The target is a phage protein, and the site of interest is a patch of its surface made mostly of helix and loops. The binder is a nanobody, numbered sequentially along its chain rather than by an antibody scheme.

Target sequence: MPEQKIVFIQQAPVIRDENGFFQHPDMPDFDEGDGEKCKAWVAEQALEVGMVELEYASDKAVADRYFEAGDPDCSYWEPDRPDGEGWFCLAIHDTDDGPVCWWARRVVTP

Starting nanobody: DVQLQESGGGLVQAGGSLRLSCAASGSTSGIKVRGWWRQAPGKEREFVARILKSGSTRLADSVKGRFTISIDSAENTLALQMNRLKPEDTAVYYCFAVSRNSYWGQGTQVTVSS

Backbone model:
């Protein structure tokens, strides 16, 4: 058997659908009950993840458009990056608290 | 599709209270945001309050401390409790809901007399 190389997920172009949602093409599809599988995958990939919510976007006009004016399209939302270097987008999707963006970066080995 | 029907409007003296209701029917399981806007004659519409599927709420500064928004999930009914009403609260109150599309009720008149 040839040497098995681990292929780590890398930054991909963020191509959002008509509602502004995105899922990284190399991210596995996780169902609602797959929290443990998702955590295992994140660990396997040596990733740190961070979440930002549209409700708390630094651009309040964008948040108000969604939550107060009732515009269901979040394509105008440019999600805030978490503090630090190396963040790339994994997903932008809806939740019961409104749209969220998942950011990931490689864990820095000590 | 979602249909929204407001009720509970009327005439009330300043300082009084009213409770508006908005019954939702149709494809309601996909609703993400529910809320209220109001419009007085000759004025632009004004955001009043909204509640998320999670239960998180926000109210306009002009009504904070006087109005409360809630959902009775058993009856799929949005409510707006309006206390300490002022003449400037006089308006048509519209219920709205957001899923894939935006839906609006026909409005209910609230008139607050001095």
């Amino acid at each position: 058997m040839p040497e098995q190389k681990i292929v780590f997920i890398q930054q991909a172009p963020v191509i959002r659908d008509e509602n502004g949602f995105f899922q990284h093409p190399d991210m596995p599809d996780f169902d609602e009950g797959d929290g443990e599988k998702c955590k295992a995958w994140v660990a396997e990939q040596a990733l740190e993840v961070g979440m930002v919510e549209l409700e708390y976007a630094s651009d309040k006009a964008v948040a108000d458009r969604y939550f107060e004016a009732g515009d269901p399209d979040c394509s105008y939302w440019e999600p805030d990056r978490p503090d630090g270097e190396g963040w790339f987008c994994l997903a932008i999707h809806d939740t019961d608290d409104g749209p969220v963006c998942w950011w990931a970066r490689r864990v820095v080995t000590p | 599709d979602v249909q929204l029907q407001e009720s509970g409007g009327g005439l009330v003296q300043a300082g009084g209270s009213l409770r508006l209701s908005c019954a939702a029917s149709g494809s309601t399981s996909g609703i993400k945001v529910r809320g209220w806007w109001r419009q007085a004659p000759g004025k632009e519409r004004e955001f009043v309050a909204r509640i998320l599927k999670s239960g998180s709420t926000r109210l306009a500064d002009s009504v904070k401390g006087r109005f409360t928004i809630s959902i009775d999930s058993a009856e799929n009914t949005l409510a707006l409790q309006m206390n300490r009403l002022k003449p400037e609260d006089t308006a048509v109150y519209y219920c709205f809901a957001v899923s894939r599309n935006s839906y609006w009720g026909q409005g209910t008149q609230v008139t607050v007399s001095s």

The site includes the target's helical stretch from Tyr66 to Ala69, Asp94 on a strand, and the loop residues Asn19, Glu55, Gly70 to Pro72 and Thr95 to Asp97. All structures and binding effects here are model predictions and should not be taken as experimental findings. Each mutant carries edits to the nanobody and is compared with the current lead, at first the starting design, which has no reliable position on the target.

I hope you don't mind my asking, but does Arg50Met + Arg58Asn + Phe96Lys reduce the binder's predicted hold on the target?

Result: Yes, the predicted hold is reduced. The edits remove two positive charges from CDR2 and replace an aromatic ring in CDR3 with lysine. Neither design docks reliably, so contacts cannot explain the loss.

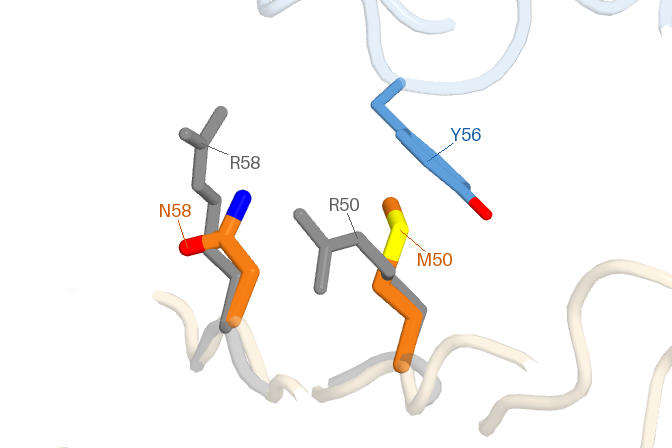
Arg50Met + Arg58Asn near target Tyr56, with the old binder laid onto the new pose, old side chains gray, new ones orange and target residues blue. Only one of the repeated predictions is pictured each time, with dashes for its possible hydrogen bonds; some don't hold up in repeat predictions, and the text doesn't count them.

Should Ser54Thr + Arg58Tyr be considered a gain-of-binding mutant?

Result: No, it is predicted to lose binding. In CDR2, threonine adds a methyl group and tyrosine replaces a charge with a ring. The placement remains uncertain, leaving no contacts to interpret.

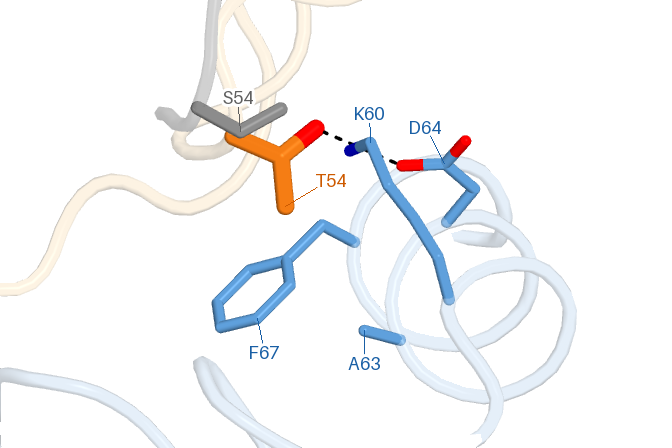
Ser54Thr with target Lys60, Ala63, Asp64 and Phe67, the old binder laid onto the new pose.

Does Leu52His + Ser54Lys weaken or strengthen the binder's association with the target?

Result: It weakens the predicted association. CDR2 becomes more polar and more positive, which might seem to suit an acidic site, but no dependable binding mode emerges. The starting design remains the current lead.

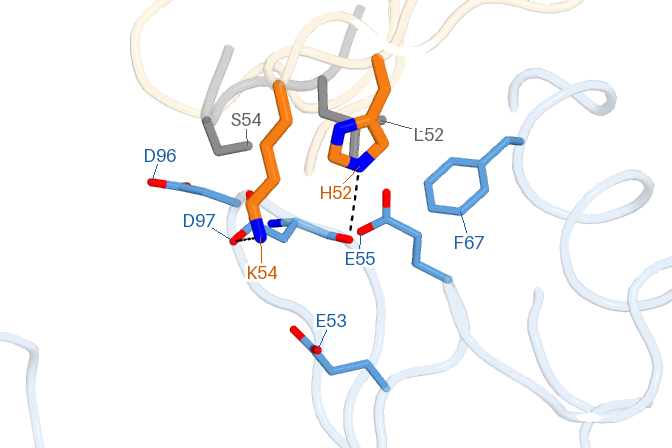
Leu52His + Ser54Lys with target Glu53, Glu55, Phe67, Asp96 and Asp97.

Does Arg50Ile + Ser56Thr loosen the binder's hold?

Result: No, the predicted hold becomes firmer, and the nanobody now takes a defined position. In CDR2, Ile50 rests against target Phe67 and Glu68, while Thr56 just grazes target Glu55. A compact hydrophobic side chain plausibly suits the phenylalanine ring better than arginine does, although the edits are not tested separately. Both carry forward in the current lead.

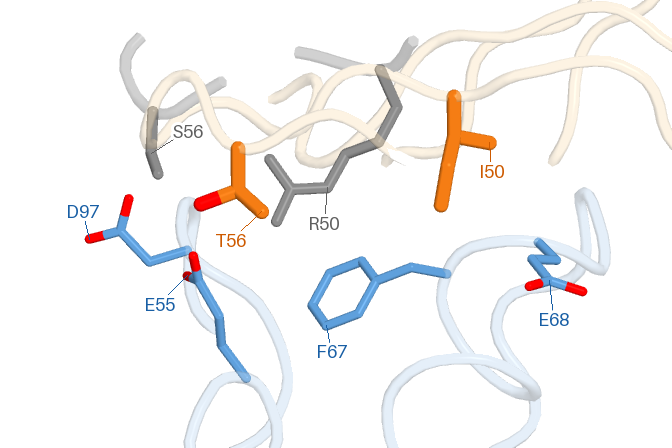
Arg50Ile + Ser56Thr with target Glu55, Phe67, Glu68 and Asp97.

Does Arg58Gly count as a gain in binding?

Result: No, predicted binding falls sharply. In the current lead, Arg58 of CDR2 lies against target Asp64 and Glu68 and forms salt bridges with them. Glycine offers neither reach nor charge, and the mutant loses its defined position. This lone edit suggests that the charge pairing helps anchor the binder.

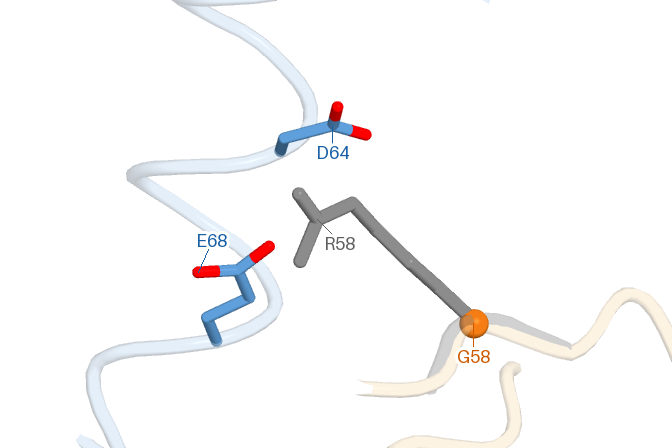
Arg58Gly laid onto the earlier pose, with target Asp64 and Glu68.

Does Arg58Lys make the association weaker or stronger?

Result: Stronger, by prediction. Lysine keeps arginine's contacts and salt bridges with target Asp64 and Glu68, though it also comes near the like charge of target Lys60. The contacts do not explain why lysine does better, but they fit a preference for a long, positive side chain. Lys58 joins the current lead.

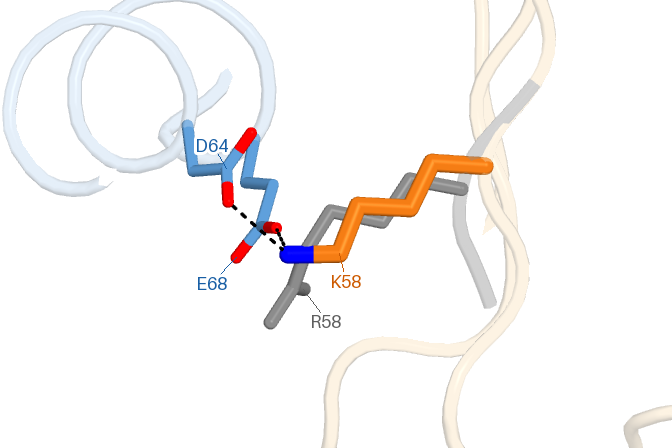
Arg58Lys with target Asp64 and Glu68.

Is the binder's hold reduced by Ser54Asp + Asn101Leu?

Result: Yes, the predicted hold is greatly reduced. Ser54 donates a hydrogen bond to target Glu55 in the current lead, and Asn101 of CDR3 only brushes target Pro72. The mutant cannot be placed reliably. Aspartate would set a negative charge beside the glutamate, a plausible cost, though the leucine may contribute too.

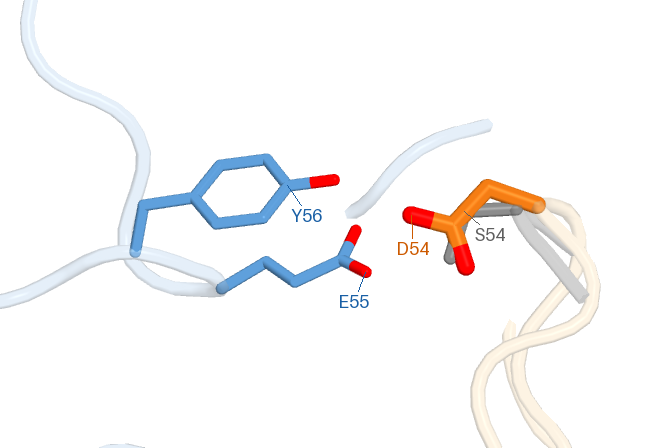
Ser54Asp laid onto the earlier pose, with target Glu55 and Tyr56.

Should Lys32Tyr + Ile50Phe be considered a gain-of-binding mutant?

Result: No, it suffers a large predicted loss and no longer docks convincingly. Lys32 of CDR1 normally forms a salt bridge with target Asp94, hydrogen-bonds to target Tyr66 and lies along target Thr95, Asp96 and Gly98. Tyrosine cannot supply that charge, and phenylalanine may be too bulky where Ile50 meets target Phe67 and Glu68. Either edit could be responsible.

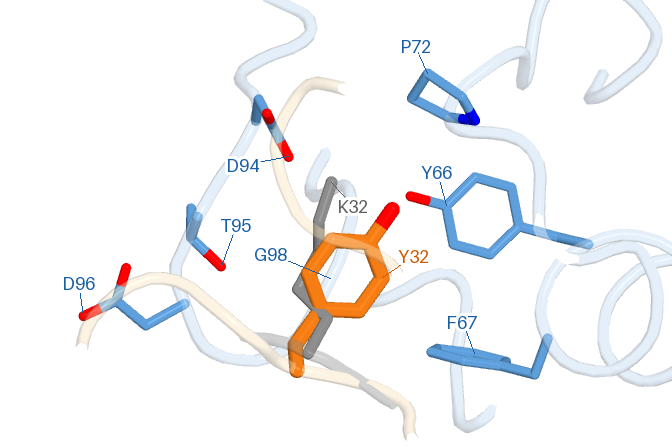
Lys32Tyr laid onto the earlier pose, with target residues including Tyr66, Asp94, Thr95 and Asp96.

Does Arg100Lys + Ser102Ala weaken or strengthen the association?

Result: It strengthens the modelled association. In CDR3, Lys100 skims target Pro72 and Asp94 just as arginine does. Ala102 gives up serine's hydrogen bond to the backbone of target Gly70 for light contact with target Gly70, Asp71 and Pro72. That bond appears dispensable, but such faint contacts do not account for the gain. Both edits enter the current lead.

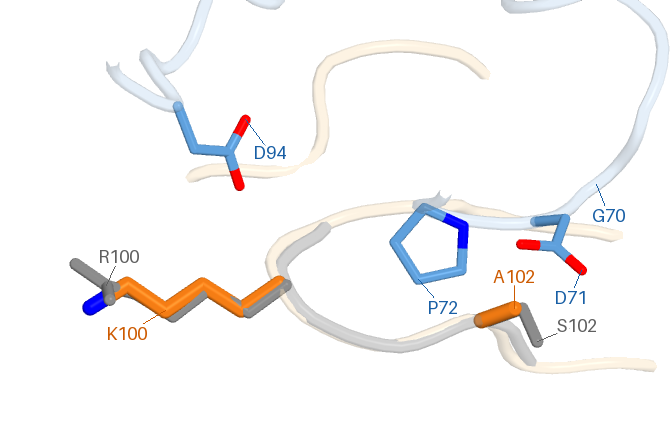
Arg100Lys + Ser102Ala with target Gly70, Asp71, Pro72 and Asp94.

May I ask whether Ile50Arg + Ser54Gly + Ser99Ala reduces the binder's hold?

Result: Yes, the predicted hold drops steeply, and the placement becomes uncertain. The edits undo Ile50's fit against target Phe67 and Glu68, remove Ser54's hydroxyl from target Glu55, and trim Ser99, a CDR3 residue at the fringe of target Pro72 and Asp94. The starting design also has Arg50 and docks unreliably, which hints that isoleucine matters without isolating it.

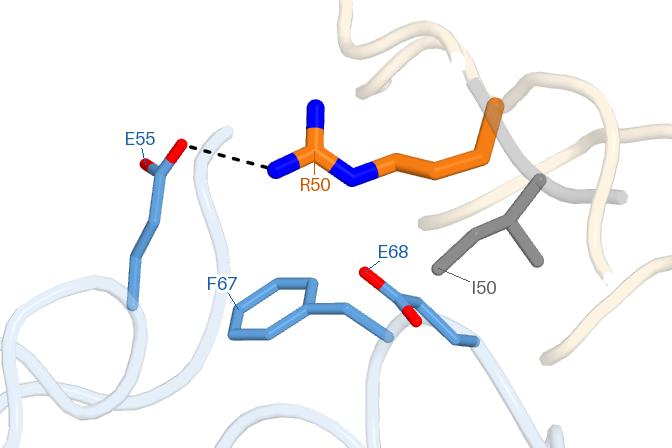
Ile50Arg with target Glu55, Phe67 and Glu68.

Is Ser54Arg + Phe96Leu a gain-of-binding mutant?

Result: No, it is expected to lose much of its binding. The current lead has Ser54 bonded to target Glu55 and Phe96 resting on target Gly70, whereas the mutant finds no settled position. Arginine complements the nearby acids in charge but may be too large for serine's place. The leucine's share is unknown.

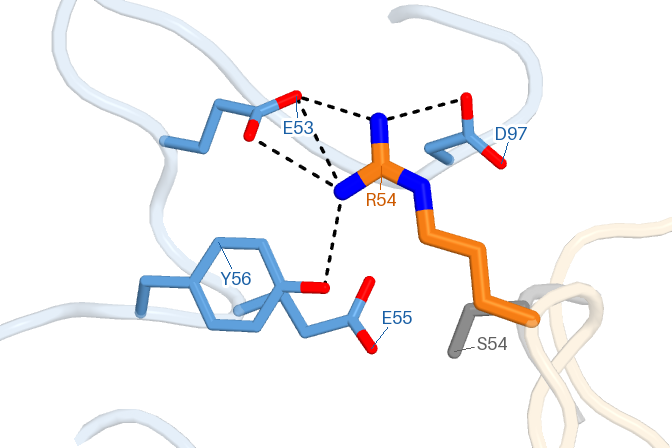
Ser54Arg with target Glu53, Glu55, Tyr56 and Asp97.

Does Leu52Glu + Thr56Val + Ser99Thr weaken the association or strengthen it?

Result: It greatly weakens the predicted association, leaving no trustworthy docking. Leu52 sits against target Glu55 and Phe67, so glutamate would bring a charge to a hydrophobic ring and a like charge to an acid. That seems the likeliest cause, since Thr56 and Ser99 make only glancing contacts, but all three change together.

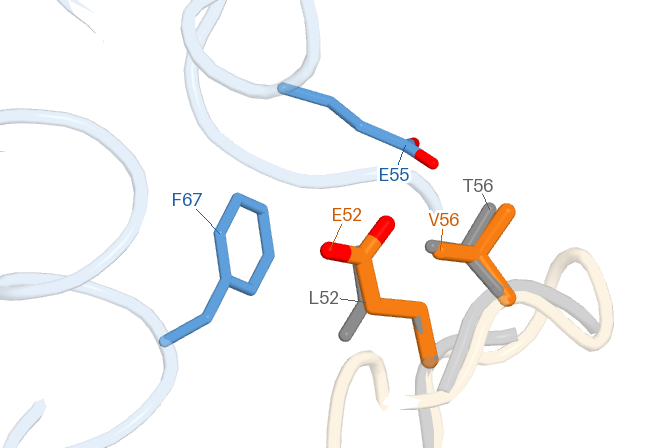
Leu52Glu + Thr56Val laid onto the earlier pose, with target Glu55 and Phe67.

Does Ser54Trp + Lys58Asn + Phe96Asn reduce how well the binder holds on?

Result: Yes, the computed hold is far weaker, with no dependable placement. Tryptophan replaces the small hydrogen-bond partner of target Glu55, and Asn96 removes the ring over target Gly70. Short, neutral Asn58 cannot form salt bridges with target Asp64 and Glu68. This echoes Arg58Gly, though the other edits may add to the loss.

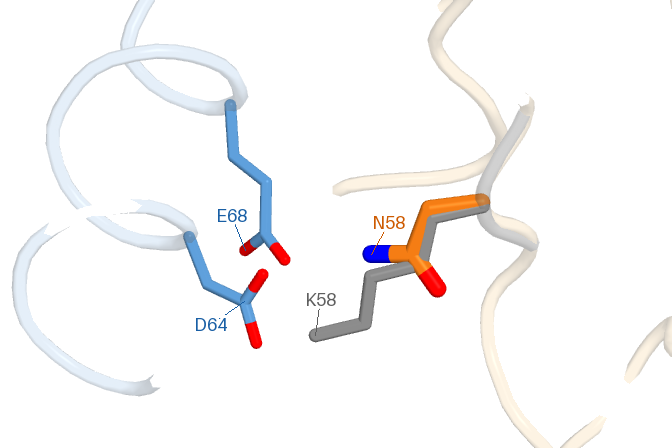
Lys58Asn laid onto the earlier pose, with target Asp64 and Glu68.

Should Lys32Leu + Phe96Leu be regarded as gaining binding?

Result: No, predicted binding is much poorer, and the defined position is lost. Leucine cannot reproduce Lys32's salt bridge to target Asp94 or its hydrogen bond to target Tyr66, and it probably suits neighbouring target Asp96 and Asp97 poorly. The charge at 32 looks important, but Phe96Leu also alters the contact with target Gly70.

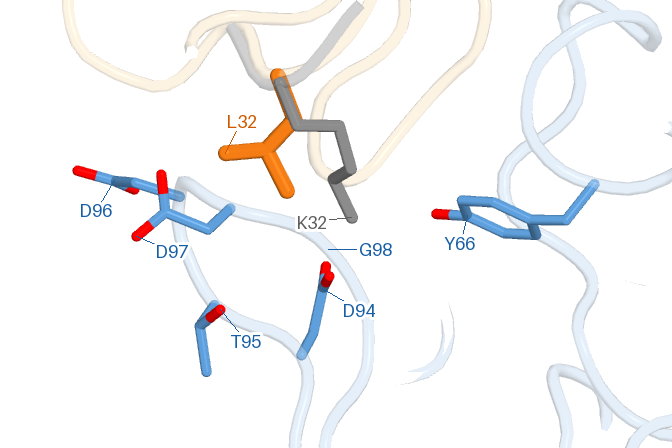
Lys32Leu laid onto the earlier pose, with target Tyr66 and Asp94 to Gly98.

Does Val33Ile + Phe96Ser + Val98Ile weaken or strengthen the association?

Result: It strengthens the predicted association, and the binder shifts on the target. In CDR1, Ile33 meets target Tyr66 in place of valine's partner, target Phe67. In CDR3, Ile98 keeps valine's contacts with target Gly70 and Pro72, while Ser96 has no lasting contact. Framework Trp37 now reaches target Gly70, perhaps compensating for the missing ring.

Leu52 also gains target Asp97, and Lys32 leaves target Tyr66, Asp94 and Gly98 while forming a salt bridge with target Asp96. No edit can be credited alone, but Phe96 is evidently dispensable in this combination. The mutant becomes the current lead.

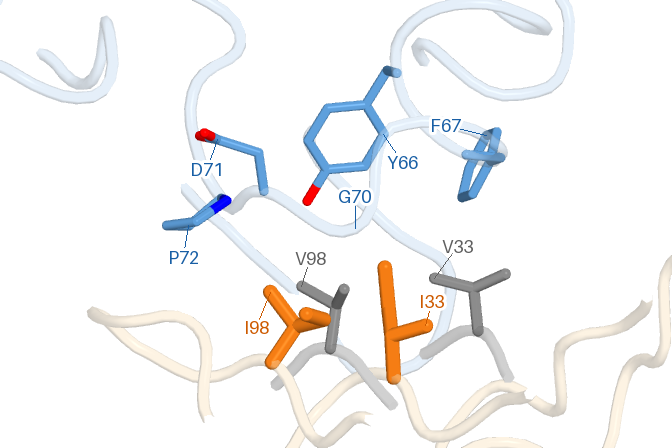
Val33Ile + Val98Ile with target Tyr66, Phe67, Gly70, Asp71 and Pro72.

Is the hold reduced by Leu52His + Lys53Asn + Ile98Trp?

Result: Yes, the predicted hold is severely reduced, and the docking becomes unreliable. Histidine makes Leu52's contact with target Phe67 and Asp97 more polar, asparagine removes CDR2's Lys53 charge beside target Asp96, and tryptophan may crowd Ile98's place over target Gly70 and Pro72. Their separate effects are unknown.

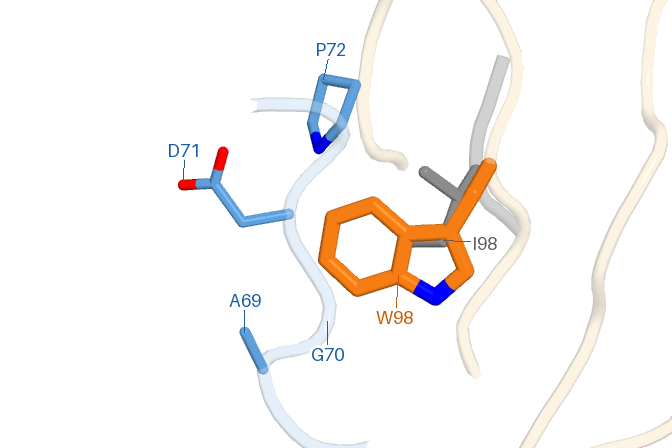
Ile98Trp laid onto the earlier pose, with target Ala69, Gly70, Asp71 and Pro72.

The best design overall is therefore the current lead, carrying Val33Ile + Arg50Ile + Ser56Thr + Arg58Lys + Phe96Ser + Val98Ile + Arg100Lys + Ser102Ala. It is predicted to bind far better than the start, through a confidently modelled interface.

Final nanobody: DVQLQESGGGLVQAGGSLRLSCAASGSTSGIKIRGWWRQAPGKEREFVAIILKSGTTKLADSVKGRFTISIDSAENTLALQMNRLKPEDTAVYYCSAISKNAYWGQGTQVTVSS

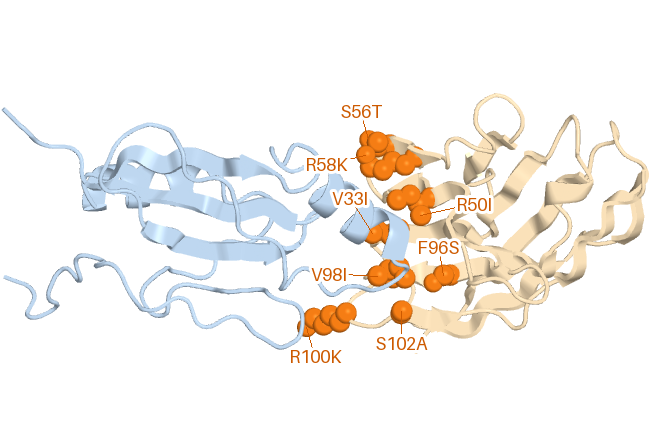
The whole final complex, with the target pale blue, the binder pale orange and side chains that differ from the start as orange spheres.

For this target, the predictions favor a hydrophobic centre of moderately sized side chains. Ile50 and Leu52 cover target Phe67, Ile33 meets target Tyr66, and Ile98 covers target Gly70 and Pro72. The framework helps: Trp37 lies along target Glu68 to Gly70 and hydrogen-bonds to that glutamate's backbone, Phe47 touches target Glu68, and Trp104 touches target Gly70.

Around this centre, they favor lysines facing the target's acids. Lys32 pairs with target Asp96, with Lys53 alongside, and Lys58 ends up paired with target Glu55 and resting on target Phe67. Position 54 appears to suit a small serine, which finally hydrogen-bonds to target Asp97 and, through its backbone, to the backbone of target Asp96. The backbone of Lys100 bonds to target Asn19.

The predictions disfavor losing the positive charge at 32 or 58, putting acids at 52 or 54, arginine at 50, and bulky side chains at 50, 54 or 98. Only position 58 is tested on its own, so the other preferences are inferences from combined edits.